# Designing a minibinder for a Paenibacillus DUF4183 domain-containing protein

Target sequence: MAISLVFPYSQAPGVGQGYYVAQDPLGTRGVVTVASTAGPVHLVITRYNAPTFEFTVPAGTTFSVSIGNVQTIGLLALGAPITGVLYYLIEA

Starting binder: DSIRITVTSDKKSKVIEEVIEQALDIAKKLGIDAEISVKLSKDKKKKKKKDDDDDDYLEIKFKDDKKGKEMWIRLDL

Predicted structure:
Amino acid sequence: MAISLVFPYSQAPGVGQGYYVAQDPLGTRGVVTVASTAGPVHLVITRYNAPTFEFTVPAGTTFSVSIGNVQTIGLLALGAPITGVLYYLIEA
Amino acid sequence: DSIRITVTSDKKSKVIEEVIEQALDIAKKLGIDAEISVKLSKDKKKKKKKDDDDDDYLEIKFKDDKKGKEMWIRLDL
Repeated sequence: MAISLVFPYSQAPGVGQGYYVAQDPLGTRGVVTVASTAGPVHLVITRYNAPTFEFTVPAGTTFSVSIGNVQTIGLLALGAPITGVLYYLIEA
Repeated sequence: DSIRITVTSDKKSKVIEEVIEQALDIAKKLGIDAEISVKLSKDKKKKKKKDDDDDDYLEIKFKDDKKGKEMWIRLDL
């Protein structure tokens, strides 16, 4: 059974926000989706025993990444405000 | 380690360039030293191709069999 998390976001320039922290000490696996409405979004996914994944999602872009060992998921607004929705579909 | 990325945007050429530039950086960060293959929706190409064709999608694969790592990127055009 998959778990789906939905985080509408709105952040001022320069603001970083964490949205998900894995409760499992081995982390989770799933699909992280950023549906950006405004502003380039700097997506940061920290991972257990694997390099941190970072990606700047251009404005007006929907970005999905299938990734494992997820520890935390956060979004950083760089020079412009960001709005959109962050999804995390956790796979069983 | 396997990472799969899908990107959808109505700003074709500019988004493609930004995504591919970052994908190259990520592949290096992951320690992928190996083969890059590029596929357009109707033609398969062995060279990396970064243009704004009007095909259905652009697919780029980074694969390192020796390290067991891969990253797959699909851009819907």

Every structure and effect described here is a computed prediction, not a measurement.

## T6E + K11D + E35K

Problem: Is T6E + K11D + E35K predicted to weaken or strengthen binding?

Solution: Strengthen, and this mutant becomes the parent. On the binder's first strand, Glu6 keeps threonine's backbone hydrogen bond to target Ser64. Loop positions 11 and 35 make no lasting contact, but binder Asp10 gains a backbone bond to target Gly60. That extended pairing may explain the gain, though no single substitution can be credited.

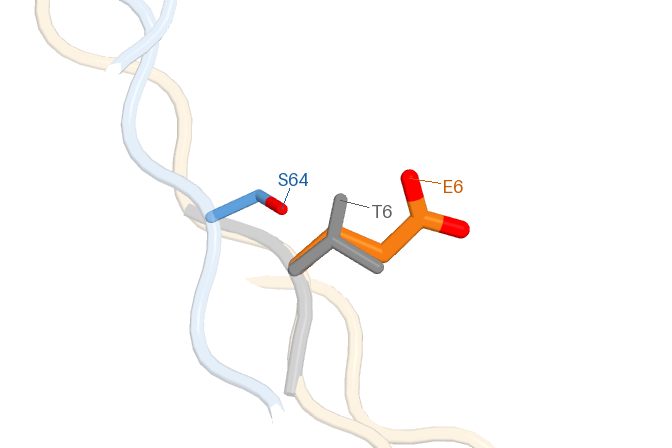
T6E beside target Ser64, with the old side chain gray, the new one orange and the target blue. In every panel, a dashed line is a polar contact in that particular model; the text goes by what most predictions agree on, which may be fewer bonds.

## E6T + S9Q

Problem: True or false: relative to the parent, E6T + S9Q is predicted to favor binding.

Solution: False; it would disfavor binding. The binder shifts pose, losing position 6's bond to target Ser64 and Ser9's hydrogen bonds to target Gly60 and Thr61. Thr6 pairs normally in the starting design, so suspicion falls on glutamine, perhaps too long to replace serine.

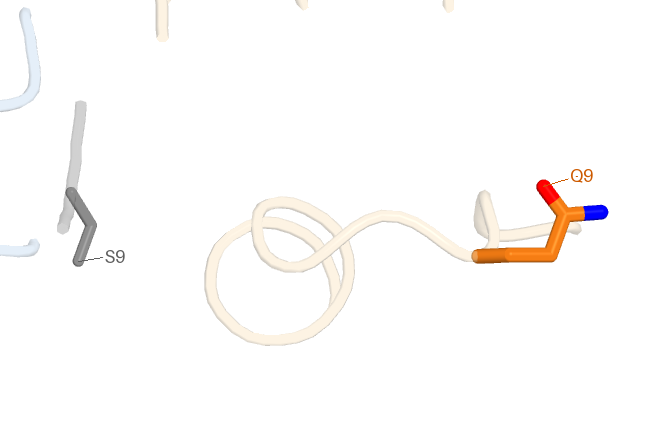
S9Q, with the old binder laid onto the new pose.

## E6Q + V7W

Problem: Does E6Q + V7W weaken predicted binding?

Solution: Yes, greatly. The mutant has no reliable placement on the target. The parent's Glu6 pairs with target Ser64, while Val7 rests against target Phe63. Tryptophan's bulk plausibly crowds the strands apart.

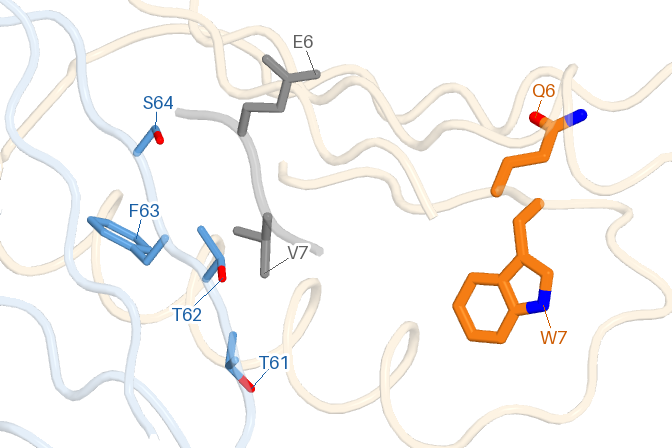
E6Q + V7W overlaid on the parent's pose, near target Thr61 through Ser64.

## E21K + I36P

Problem: With E21K + I36P, would the modelled binder hold on more firmly?

Solution: Yes, more firmly, making this the new parent. Neither helix position 21 nor loop position 36 steadily touches the target, before or after, so contacts don't explain the gain. Proline might stiffen the loop.

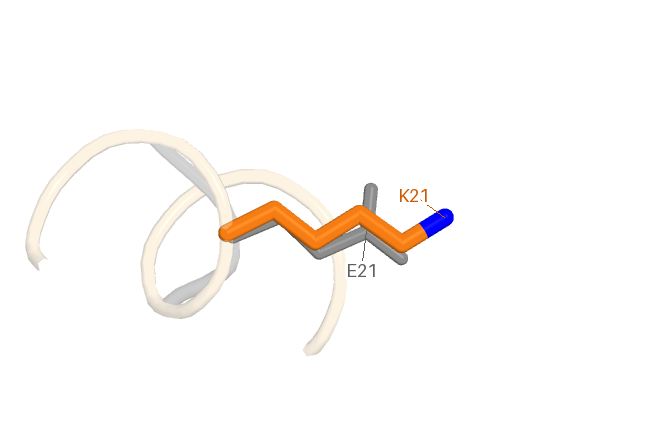
E21K, with no target residue close enough to draw.

## I3T + E6F

Problem: Is the I3T + E6F mutant a weaker or stronger predicted partner?

Solution: Much weaker, it appears. The parent's Ile3 nestles against target Phe53 and Ile67, whereas Thr3 only grazes target Val65 and Ser66. Binder Asp1 also loses its salt bridge to target Arg47. Phe6 keeps the backbone pairing, which points toward the smaller, more polar threonine as the cause.

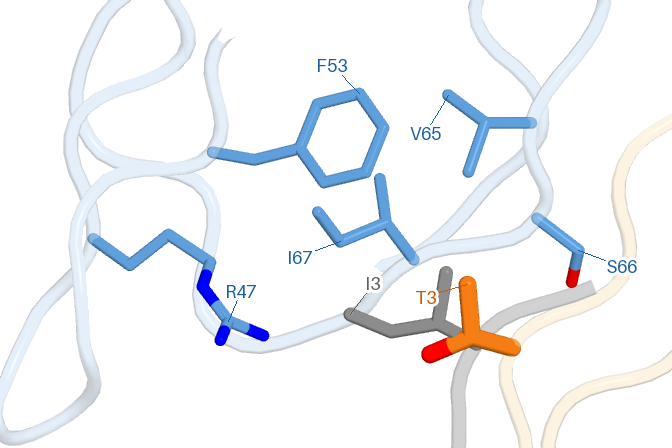
I3T among target Arg47, Phe53, Val65, Ser66 and Ile67.

## I5W + E6Q + D10N + V19K

Problem: Should we expect I5W + E6Q + D10N + V19K to weaken or strengthen binding?

Solution: Weaken, sharply, with no dependable pose. In the parent, Ile5 contacts target Phe53, Phe63 and Val65, helix residue Val19 meets target Phe55, and positions 6 and 10 make backbone bonds. Either an oversized tryptophan or a charged lysine could disrupt this hydrophobic packing.

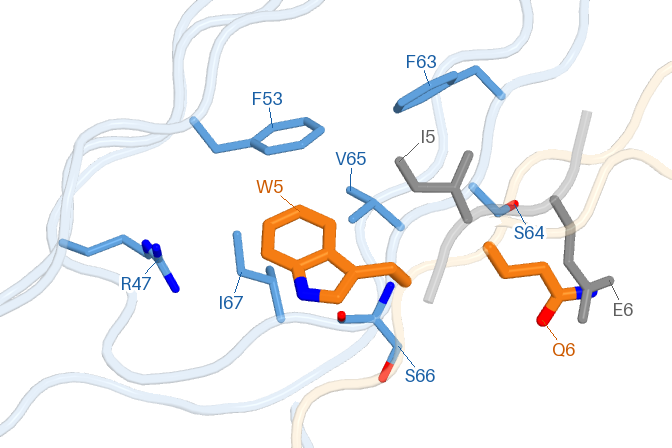
I5W + E6Q overlaid on the parent's pose, near target Phe53, Phe63, Ser64 and Val65.

## R4N + Q22N + L30F

Problem: True or false: R4N + Q22N + L30F is expected to favor binding.

Solution: False; it would strongly disfavor binding. Asn4 retains the backbone bond to target Ser66, and binder Val15 gains contact with target Thr61. On the helix, however, Asn22 still touches target Phe55 but loses glutamine's packing and hydrogen bond with Thr56, presumably being too short. Phe30 merely brushes target Arg47 and Pro51, where leucine sat against the proline.

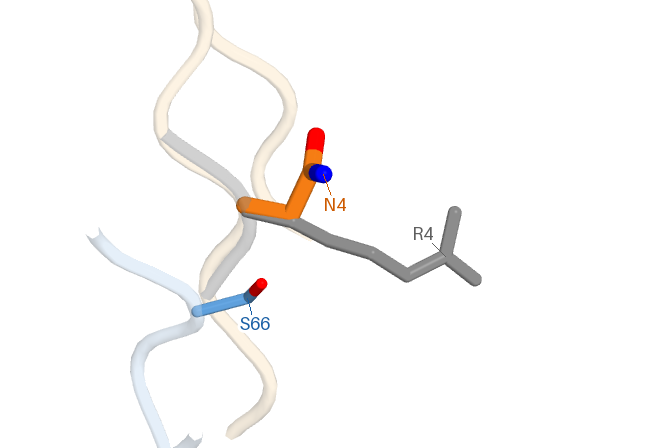
R4N beside target Ser66.

## I5V + V7L

Problem: Does I5V + V7L weaken binding in the prediction?

Solution: Yes, severely, and no convincing complex forms. The parent's Ile5 and Val7 both lean on target Phe63, with Ile5 also reaching Phe53 and Val65. The replacements remain hydrophobic, so shape seems to matter: valine shortens one contact, and leucine removes a strand-favoring β-branch at the other.

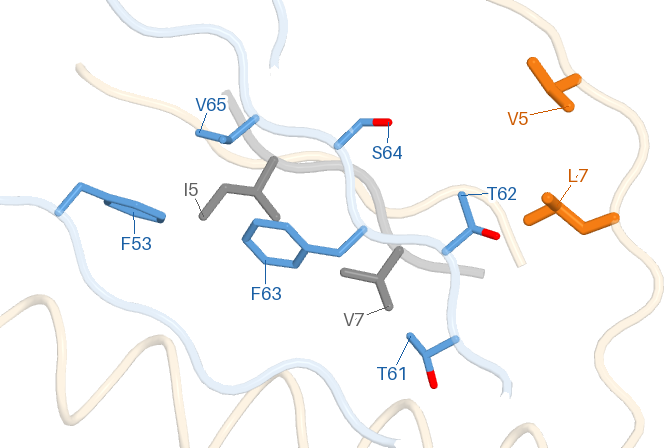
I5V + V7L overlaid on the parent's pose, near target Phe53, Phe63 and Val65.

## E17K + V19T

Problem: Would E17K + V19T give a firmer predicted hold?

Solution: Yes, and both substitutions carry forward. Thr19, similar in shape to valine, stays against target Phe55. Helix position 17 has no regular target contact either way, and binder Val15 loses its packing on target Pro58. These contacts leave the improvement unexplained.

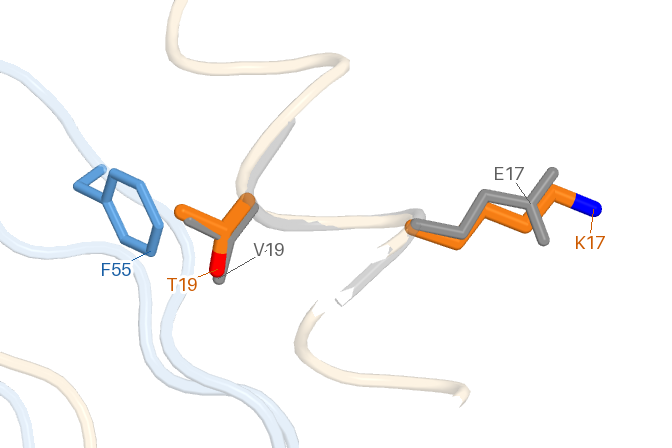
E17K + V19T, with target Phe55.

## I3L + S13D + S37T + L75I

Problem: Is I3L + S13D + S37T + L75I modelled as a weaker or stronger partner?

Solution: Stronger, it appears, so it becomes the parent. Leu3 preserves isoleucine's hydrophobic contacts with target Phe53 and Ile67. Helix position 13 and strand positions 37 and 75 form no persistent target contacts. Subtler packing or a steadier fold could contribute, but the source is unresolved.

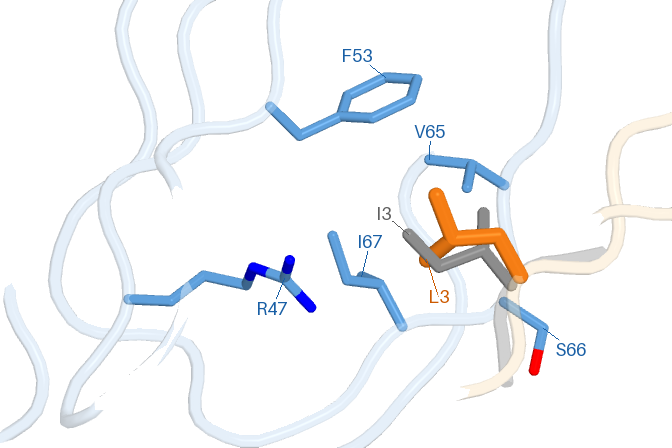
I3L near target Phe53 and Ile67.

## E18L + L30I

Problem: Is E18L + L30I predicted to weaken or strengthen binding?

Solution: Weaken, drastically, leaving the pose uncertain. On the parent's helix, Glu18 skims target Pro58 and Leu30 sits against target Pro51. Leu18 may expose a greasy side chain, while β-branched Ile30 may suit the helix less well.

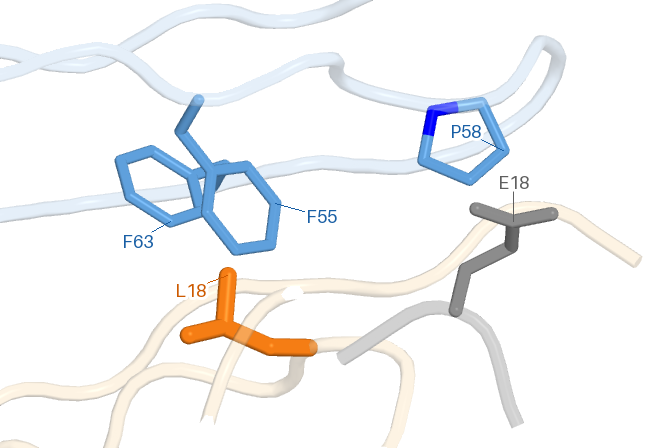
E18L overlaid on the parent's pose, near target Phe55, Pro58 and Phe63.

## T8I + Q22R

Problem: True or false: T8I + Q22R is computed to favor binding.

Solution: False; it would heavily disfavor binding, and no trustworthy pose emerges. The parent's Thr8 pairs with target Thr62, a backbone bond that isoleucine could in principle keep. Gln22 fits against target Phe55 and hydrogen-bonds to Thr56's backbone, an arrangement that longer, charged arginine may not reproduce.

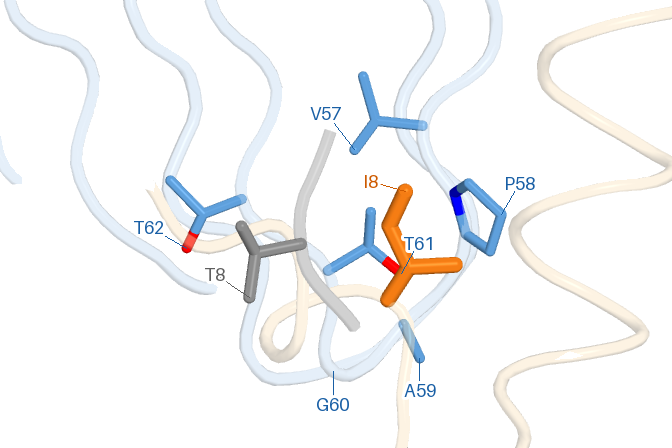
T8I overlaid on the parent's pose, near target Val57 through Thr62.

## R4Y + V7N + T19A + K29N

Problem: Does R4Y + V7N + T19A + K29N weaken modelled binding?

Solution: Yes, by a wide margin. The pose changes, with binder positions 4 and 7 leaving target Ser66 and Phe63. Ala19 scarcely reaches target Phe55, and Asn29 gives up the helix lysine's salt bridge to target Glu54. Losing both hydrophobic packing and a charge pair probably adds up.

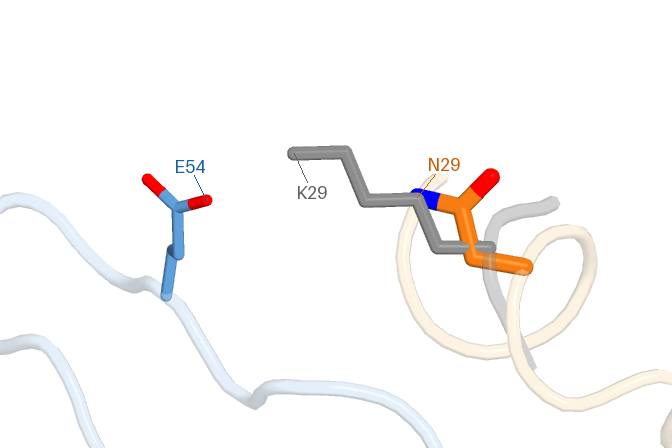
K29N beside target Glu54.

## D10T + I16T + T19A + F62Q

Problem: With D10T + I16T + T19A + F62Q, is the binder expected to grip more firmly?

Solution: No, far less firmly, with no credible docking. The parent's Asp10 bonds to target Gly60, and Thr19 touches target Phe55. Binder Ile16 and Phe62 have no stable target contact, so making them polar may instead undermine the binder's own fold.

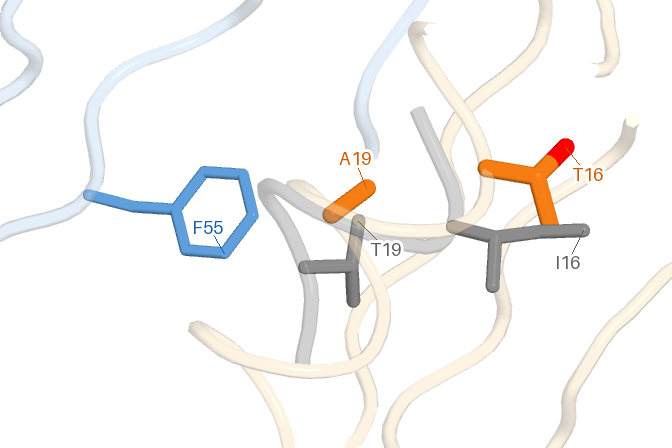
T19A + I16T, with target Phe55.

## S2N + D10K

Problem: Is S2N + D10K a weaker or stronger predicted partner?

Solution: Apparently neither, so the parent stays. Binder position 2 just grazes target Ser66 in both versions. Lys10 keeps the bond to target Gly60 despite the reversed charge, as makes sense for a backbone contact.

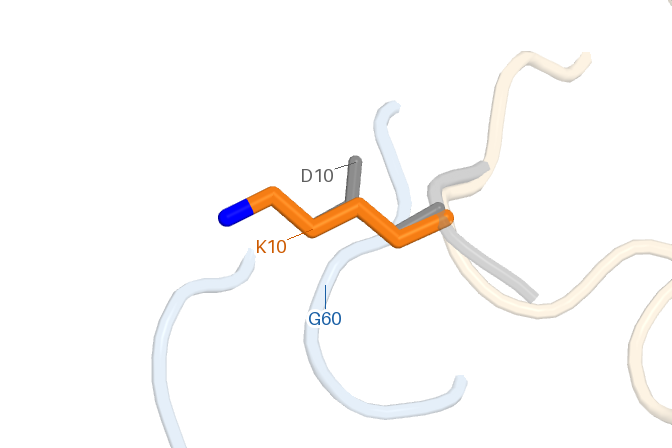
D10K beside target Gly60.

## L30M + K50D + F62Y

Problem: Should L30M + K50D + F62Y be expected to weaken or strengthen binding?

Solution: Weaken. Met30 contacts target Phe53 instead of Pro51, while binder positions 50 and 62 remain off the interface. Binder Ile5, Thr19 and Lys29 lose their contacts with target Phe53, Phe55 and Glu54, respectively. Flexible methionine may be reseating the helix.

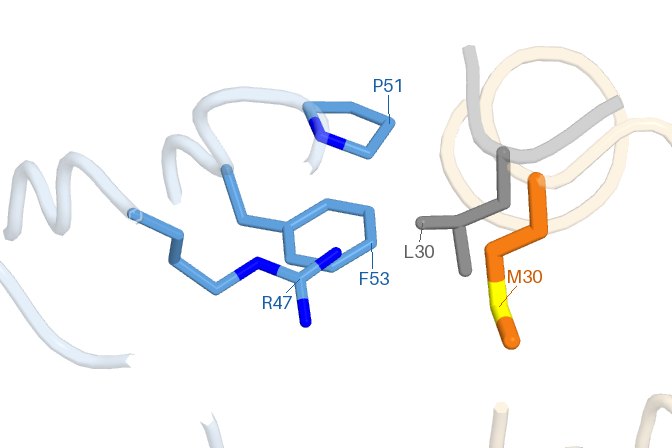
L30M near target Arg47, Pro51 and Phe53.

## S2N + D65P + E70L

Problem: True or false: S2N + D65P + E70L is predicted to favor binding.

Solution: False; binding would be about the same, and the parent is kept. Asn2, like serine, only brushes target Ser66. The binder's loop position 65 and strand position 70 never settle against the target, consistent with so little change.

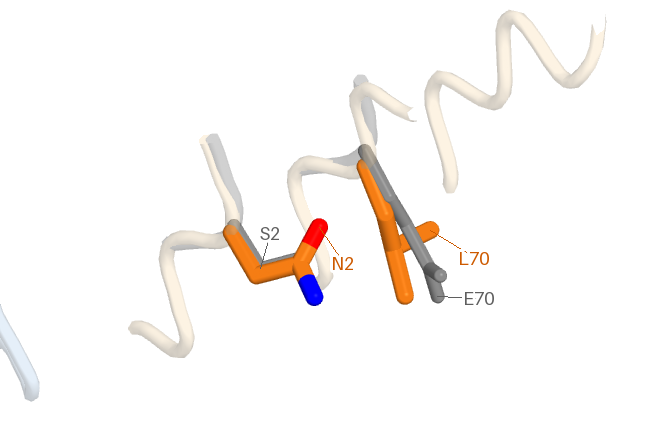
S2N + E70L, with no target residue close enough to draw.

## I5W + V15T + E18L

Problem: Does I5W + V15T + E18L weaken computed binding?

Solution: Yes, greatly, and the binder has no well-defined position. The parent's Val15 and Glu18 only skim target Thr61 and Pro58, whereas Ile5 fits among target Phe53, Phe63 and Val65. Crowding by tryptophan is plausible, but Leu18 also features in an earlier large loss.

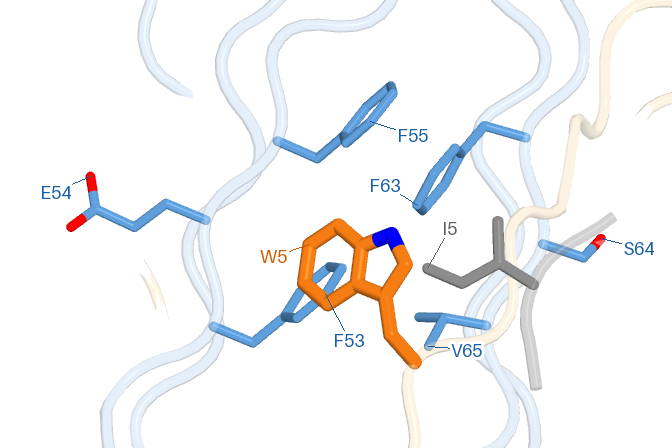
I5W overlaid on the parent's pose, near target Phe53, Phe55, Phe63 and Val65.

## What this target wants from a binder

The best design combines T6E + K11D + E35K, E21K + I36P, E17K + V19T and I3L + S13D + S37T + L75I. Its interface is confidently modelled, and its predicted binding is far better than at the start.

Final sequence: DSLRIEVTSDDKDKVIKETIKQALDIAKKLGIDAKPTVKLSKDKKKKKKKDDDDDDYLEIKFKDDKKGKEMWIRIDL

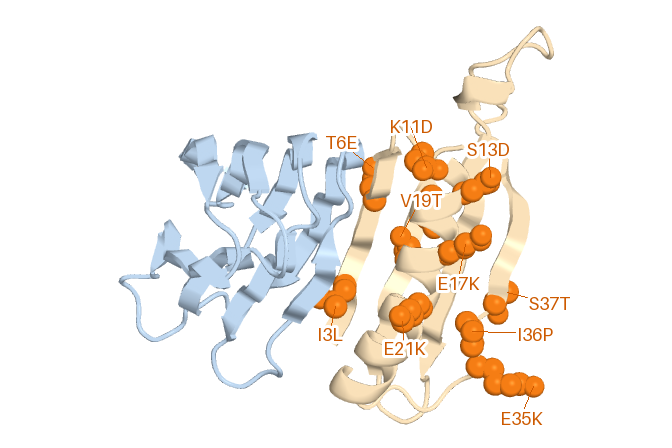
The final complex, with the target pale blue, the binder pale orange and substituted side chains as orange spheres.

The predictions favor a binder strand whose positions 4, 6, 8 and 10 pair through the backbone with target Ser66, Ser64, Thr62 and Gly60, with some side-chain freedom at 6 and 10. Between them, they favor closely fitted aliphatic residues: leucine or isoleucine at 3, Ile5 and Val7, covering target Phe53, Phe63, Val65 and Ile67. Small, polar Ser9 bonds to target Gly60 and Thr61.

On the binder's helix, they favor threonine or valine at 19 against target Phe55, Gln22 reaching target Thr56, Ile26 over target Phe53 and Phe55, and Leu30 against target Pro51. Binder Asp1 and Lys29 supply opposite charges to target Arg47 and Glu54.

Since the substitutions come in groups, the warnings are inferences. The predictions argue against tryptophan or other reshaping at binder positions 5 and 7, threonine at 3, glutamine at 9, leucine at 18, alanine or lysine at 19, and replacing Gln22 or Leu30.